Designing a minibinder against a bacterial DUF4387 domain-containing protein

The site on this bacterial DUF4387 domain-containing protein posed a problem of mixed chemistry. A strand rich in lysine and arginine lay beside helices bearing both polar and hydrophobic side chains. Covering hydrophobic groups is generally favorable, whereas burying polar ones is costly unless they find partners to replace water. Every effect on binding described here, like every structure, was computed rather than measured.

Target sequence: MVKLIDIAKVIRSKNSGPFELTFDIIFKDKEIYEKVKGKKAINSELIKRLYKISEDKIIGIYYFDPALAVKFTIVRPLPAGHLGETDIYGAQQHAPLLNAELEL

Starting 85-residue minibinder: ESWLSEKEWEEIVAEMRRYAALGRRFVTDENGNTREISIEEMERLLKEYEESAKKGEDAYLELDFEDLEGNEIANYVLRPRRKHQ

Predicted complex (target, then binder):
């Protein structure tokens, strides 16, 4: 198991529409990227586990060789809880990725 | 070989600059401590990060951008290539 934050140079999240979140992960070098791609280490099972969503909430997962990057888009989960939830500060949409571990 | 192509870095920075102009900017350190920063401080942090990353040193920069209503626009976690074999 390898921590995603140890092999990624950039982890980006942004709103891509009123109800959609897009995540980009740029890996530190081509060797690592090719290993992640070859094993499909970023996949729907991982995303469902990290974000607590069903398959139909995953719009797409794309590997981009020139950028050494994986991009995936999901339907925004309901706010992580509700008003007064355990969410302390506003970096929540990428937070599950910071602790992710990959089988490489 | 570089840690990012110049084009990729320029595109990411240009995107951040657009978001920075829309509201508020925050930096978070590796311990989870968050503070609000000015555009000038953001530019300095990005330059420092770029210099450290080009030297292959450990560097970490986490930036959040909000609009003026407090809605999150985007988040970036920047981490250089770890020194390795």

Each step made substitutions in the template, meaning the best design up to that point. Residues belong to the binder unless assigned to the target.

Step 1. E1S+E62S+E72S replaced two loop glutamates and one in strand 3. The starting design had no reliable placement on the target, so their contacts were unknown. The set was predicted to impair binding and was dropped. The variant could not be placed either, leaving no structural explanation.

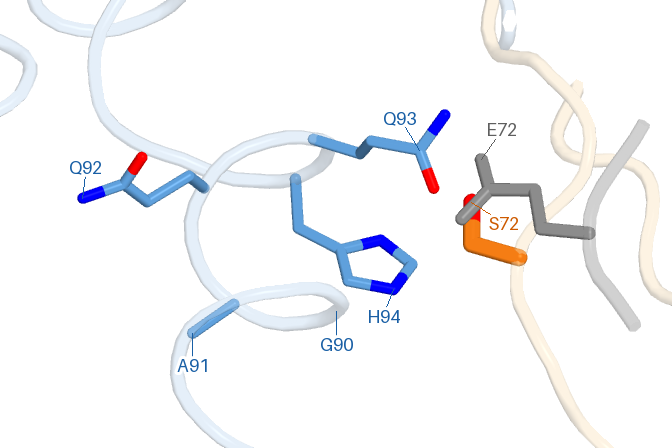
E72S is shown near target G90, Q93 and H94, with the old side chain gray, the new one orange and target residues blue. Only one of the repeated predictions is pictured each time, with dashes for its possible hydrogen bonds; a bond that most other predictions lack is treated as absent in the text.

Step 2. Y76D exchanged an aromatic ring in strand 4, also without assignable contacts, for a short acid. Predicted binding stayed about the same, and the starting design remained the template. With the docking still uncertain, this said little about the value of the tyrosine.

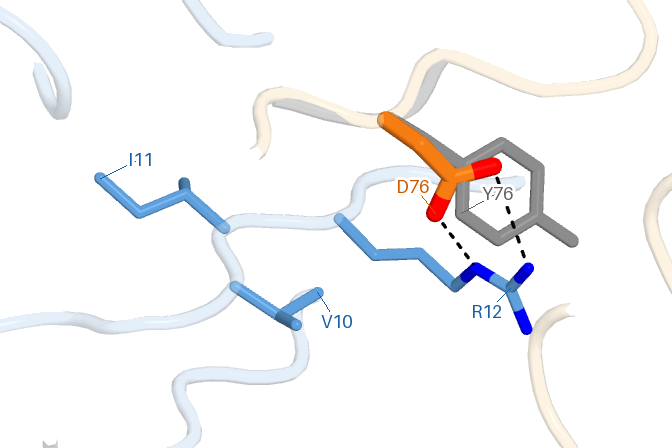
Y76D is shown with target V10, I11 and R12.

Step 3. W3A+K7E+K55S trimmed a tryptophan in the N-terminal loop and replaced lysines in helices 1 and 2, none with known partners. The combination was predicted to improve binding and became the template. The binder now took a defined position, with A3 grazing target K9 and neither E7 nor S55 making a lasting contact. Less positive charge may have suited the basic target strand, or less bulk may have eased the approach, but the effects could not be separated.

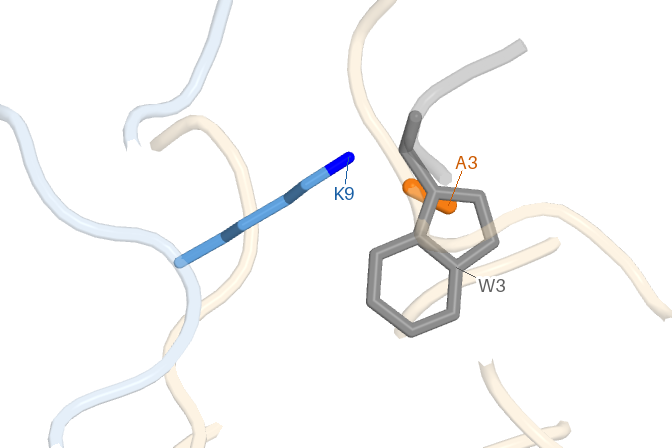
W3A is shown beside target K9.

Step 4. E72S+P80A altered both ends of strand 4. Loop residue E72 had hydrogen-bonded through its backbone to target N15, and had lain against target Q93 while bonding to that residue's backbone; P80 had only brushed target K28. The predicted effect was positive, and both substitutions were kept. S72 retained just the bond to target N15, and A80 had no stable partner. R81 gained a salt bridge to target D6, while V77 left target H94 and R79 left target I5. The strand may have settled differently, through either substitution.

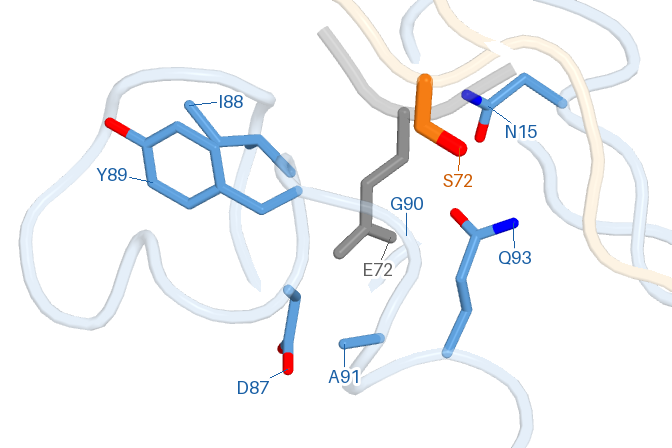
E72S is shown with target N15, G90, Q93 and their neighbors.

Step 5. E1S shortened the first residue, which had been in marginal contact with target K28 and D29. It was predicted to strengthen binding and joined the template. S1 only skimmed target K28, so relief of repulsion from target D29 was a plausible reason. Two substitutions from the rejected set of step 1 had now been accepted in a different background.

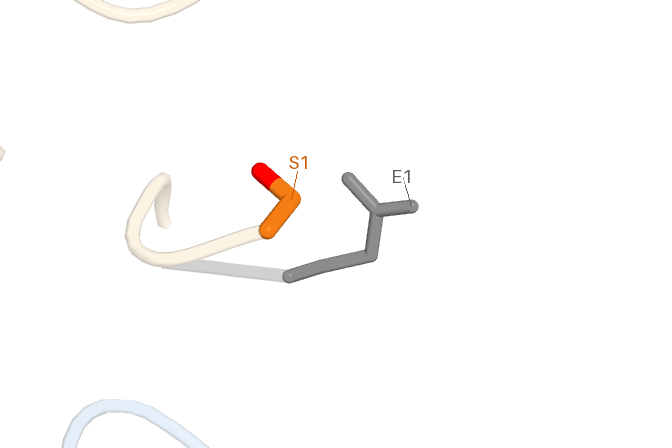
E1S is shown with no target residue close enough to draw.

Step 6. A3Y+N75Q enlarged two side chains. A3 had grazed target K9, while N75, in strand 4, had paired its backbone with target S13 and both rested on and hydrogen-bonded to target H94. The pair was predicted to weaken binding and was discarded. Y3 formed a backbone hydrogen bond to target K9, and Q75 added bonds to target S13 and the backbone of target Q93 and H94, but E62 lost its bond to target H94. The longer amide may have disturbed this polar cluster, although the tyrosine could also have been responsible.

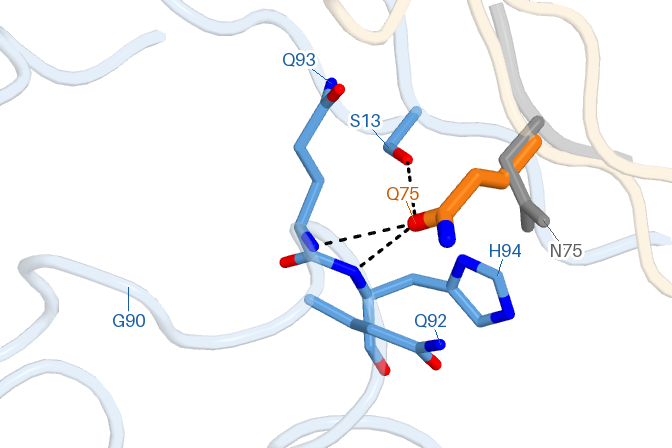
N75Q is shown among target S13, G90, Q93 and H94.

Step 7. A74Y+N75V+V77I changed the middle of strand 4. A74 had sat against target K14, N75 had engaged target S13 and H94, and V77 had paired with the backbone of target I11 while touching target L98. This was predicted to diminish binding sharply, and the template stood. The binder could no longer be placed reliably. Added bulk, loss of the amide, or both may have disrupted the strand pairing.

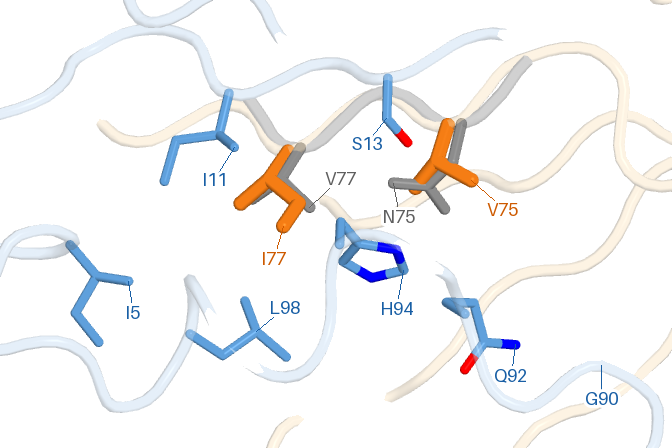
N75V+V77I is shown with target I11, S13, H94 and L98.

Step 8. I12A cut back a helix 1 side chain that had leaned on target V10. The predicted effect was strongly negative, so isoleucine stayed. A12 made no persistent contact with the target. The isoleucine probably supplied important hydrophobic burial, and may also have braced the helix within the binder.

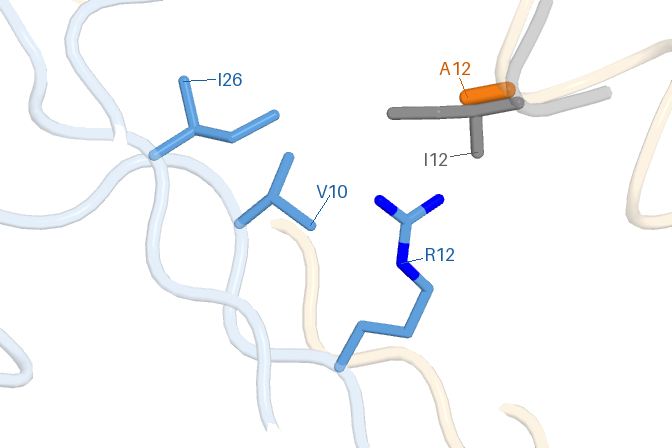
I12A is shown facing target V10, R12 and I26.

Step 9. N75L put a hydrocarbon of similar size in place of the amide that had bonded to target H94. It was predicted to impair binding and was not kept. L75 preserved the backbone pairing with target S13 and still lay against target H94, but both it and E62 lacked hydrogen bonds to that histidine. Together with the glutamine and valine variants, this suggested a preference for a short polar side chain.

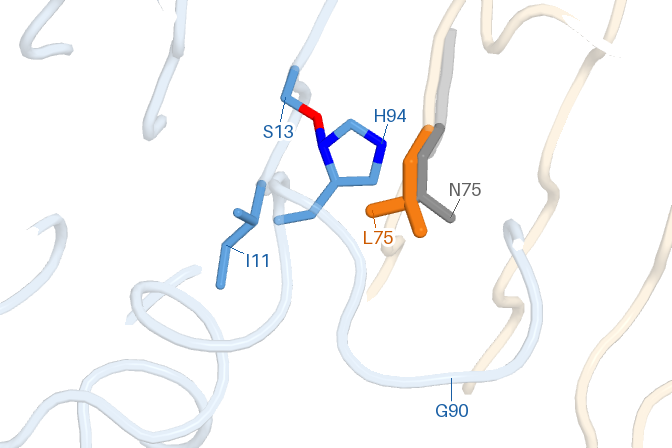
N75L is shown with target I11, S13, G90 and H94.

Step 10. S1Y+N75L+V77M combined the same leucine with changes at S1, which had skimmed target K28, and V77, whose side chain had met target L98. The three were predicted to weaken binding and were set aside. Y1 lightly touched target K9 and K28, L75 reached target H94 and L98, and M77 spread across target I5, I11 and L98. R79 also gained a salt bridge to target D6. The extra contacts apparently did not offset the polar losses, which again included the bond from E62 to target H94.

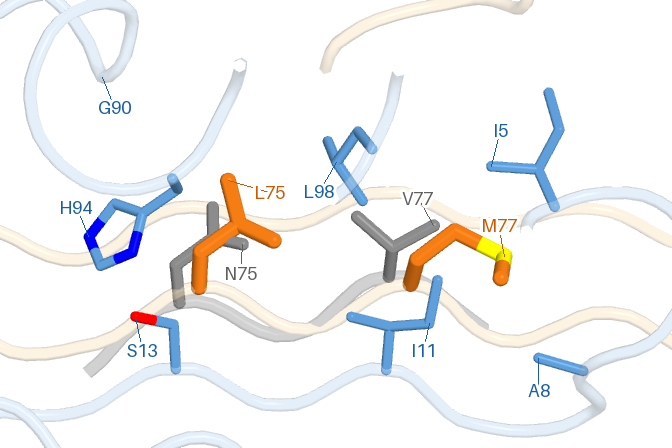
N75L+V77M is shown with target I5, I11, H94 and L98.

Step 11. R79F replaced a strand 4 arginine that had paired with target K9 backbone to backbone. The predicted effect was negative, and arginine was retained. F79 kept the pairing and nestled against target I5, K9 and I11, yet I12 came away from target V10. The ring may have gained local contact at the expense of the one highlighted by step 8.

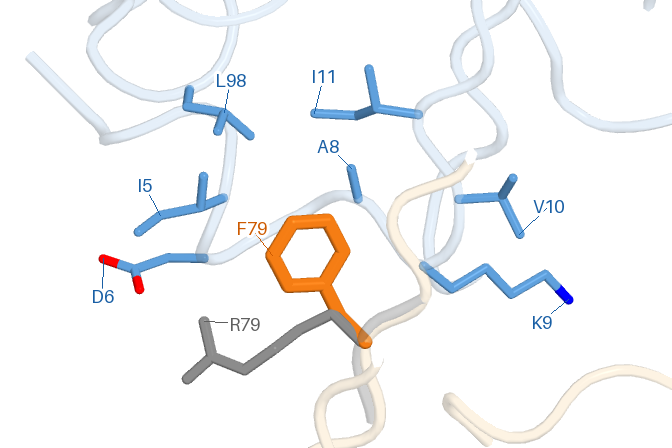
R79F is shown among target I5, K9, V10 and I11.

Step 12. S2F introduced a ring where a small loop residue had rested against target K28. It was predicted to diminish binding, leaving the template as it was. F2 found no lasting partner, perhaps because it was too large for the space the serine had occupied.

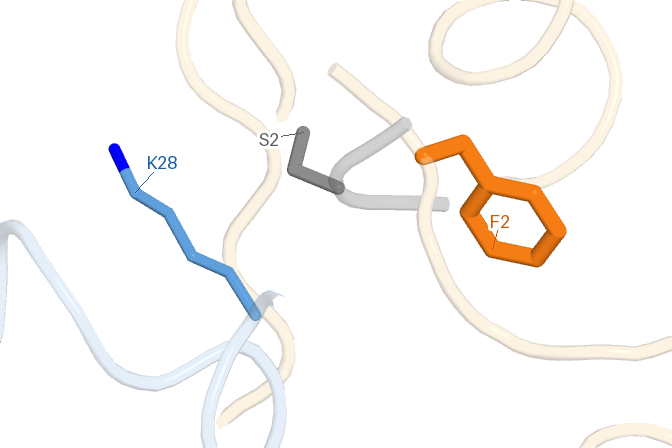
S2F is shown near target K28.

Step 13. E8Q+Y60M+E62A changed a helix 1 glutamate that had formed a salt bridge with target K9, and two strand 3 residues: Y60, at the fringe of target L98, and E62, bonded to target H94. The set was predicted to impair binding and was rejected. Q8 only brushed target I26 and A67, M60 grazed target I5, and A62 had no regular contact. A3 gained a backbone bond to target K9, N75 switched its side-chain bond from target H94 to target S13, and S2 left target K28. Losing the acids' interactions was a likely cost, though neither was tested alone.

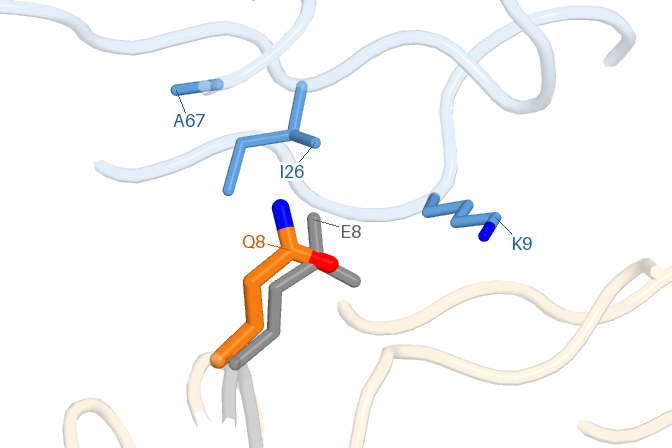
E8Q is shown with target K9, I26 and A67.

Step 14. E8D+Y76F shortened the acid paired with target K9 and removed the hydroxyl from a ring lying against target R12. Binding was predicted to weaken greatly, and neither substitution was kept. F76 still met target R12, but D8 lost the salt bridge and S2 again left target K28. Reach as well as charge seemed to matter at position 8, although a role for the hydroxyl could not be excluded.

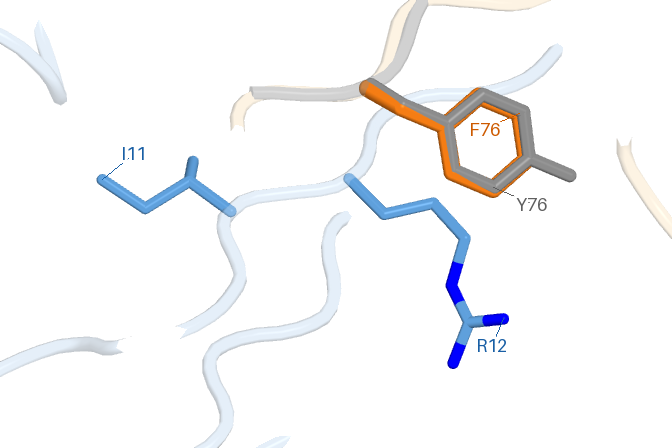
Y76F is shown beside target I11 and R12.

Step 15. V13A reduced a helix 1 residue that had no sustained contact with the target. It was predicted to boost binding and was carried forward. A13 had none either, so contacts did not explain the gain. Alanine favors helices more than valine does, and may have steadied the helix carrying E8 and I12.

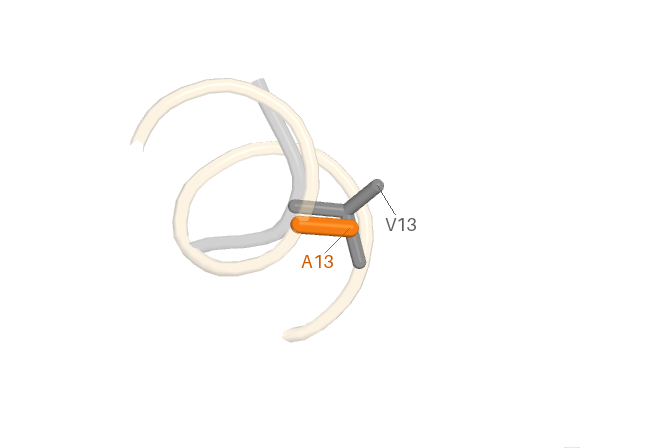
V13A is shown without target residues, none being near enough to draw.

Step 16. A21K added a positive charge farther along helix 1, where alanine had not engaged the target. Predicted binding was essentially unchanged, and the template kept alanine. K21 also found no partner, consistent with a tolerant position outside the interface.

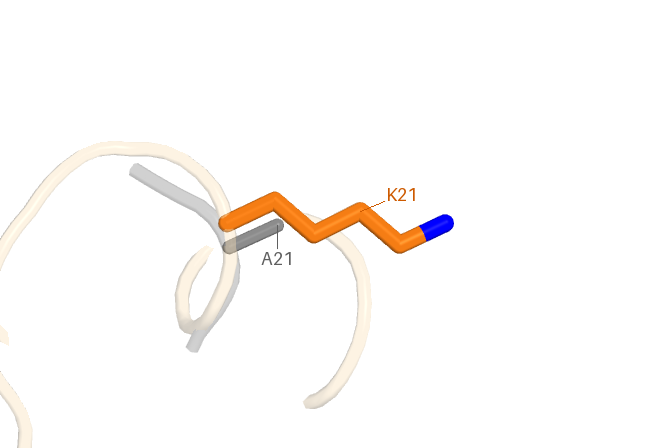
A21K is shown with no target residue in drawing range.

Step 17. E62K+Y76M+R81F replaced the hydrogen-bond partner of target H94, the ring against target R12, and a loop arginine that had touched and salt-bridged target D6. The predicted effect was roughly neutral, and the set was not adopted. K62 lay against target L98, M76 against target R12, and F81 against target D6, I7, A8 and K28. R79 regained its contact and hydrogen bond with target I5, while E15 lost a salt bridge to target K14. New packing may have balanced the lost polar interactions.

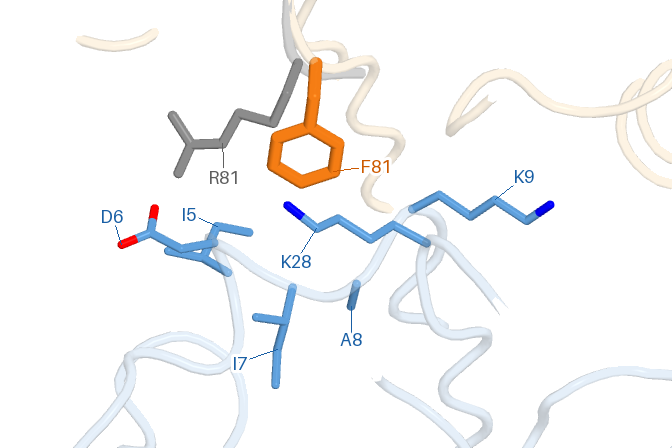
R81F is shown with target D6, I7, A8 and K28.

Step 18. D64G+E69Q+I73L changed a strand 3 acid that had just reached target H94, a loop acid without a target partner, and a strand 4 residue paired with the backbone of target N15. Together they were predicted to improve binding, giving a new template. L73 kept the pairing, and G64 and Q69 made no stable contacts. N75 moved its side-chain bond from target H94 to target S13, and R81 loosened against target D6 but kept the salt bridge. A small adjustment of the sheet was possible, but the contacts singled out no cause.

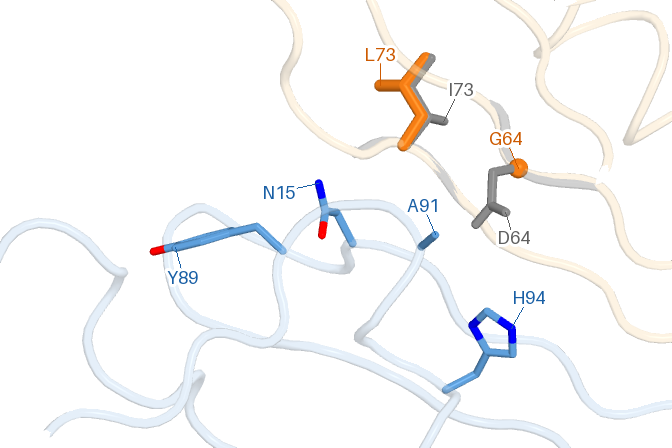
D64G+I73L is shown with target N15, Y89, A91 and H94.

The design from step 18 was the best overall and was predicted to bind far better than the start, with a confidently modelled interface. It carried E1S+W3A+K7E+V13A+K55S+D64G+E69Q+E72S+I73L+P80A.

Final sequence: SSALSEEEWEEIAAEMRRYAALGRRFVTDENGNTREISIEEMERLLKEYEESAKSGEDAYLELGFEDLQGNSLANYVLRARRKHQ

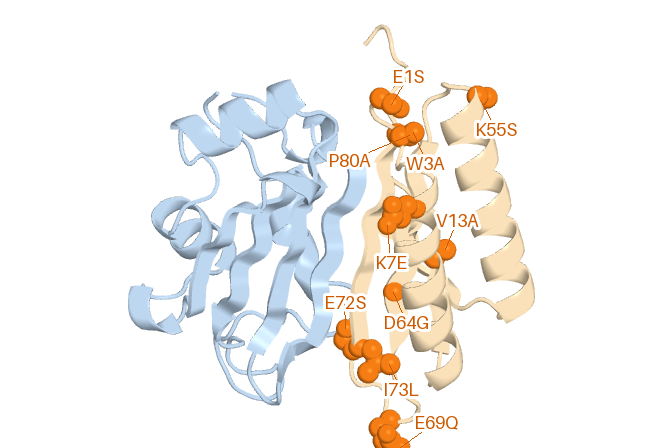
The whole final complex is shown with the target pale blue, the binder pale orange and the side chains that differ from the start as orange spheres.

The predictions favored a binder whose strand paired with the target's, through backbone bonds from L73, N75, V77 and R79 to target N15, S13, I11 and K9, respectively. Along that strand they favored a short amide at 75, which finally bonded to target S13 and the backbone of target G90 while resting on target H94. Compact A74 and V77 met target K14 and L98, Y76 covered target R12, and the small polar S72 reached target N15, G90 and Q93.

Around the strand, the models favored hydrophobic cover for target V10 from L4, L78 and especially I12, and long acids for the basic residues, with E8 meeting target K9 and E15 meeting target R12 and K14. A small residue at 2 suited target K28. E62 and R81 supplied polar links to target H94 and D6, though these appeared exchangeable for packing when replaced in combination. The predictions argued against trimming I12, making position 75 hydrophobic, placing phenylalanine at 2 or 79 and, less directly, shortening or neutralizing E8. Extra contacts from larger side chains did not by themselves improve predicted binding, and most accepted substitutions made side chains smaller, at the edge of the interface or outside it.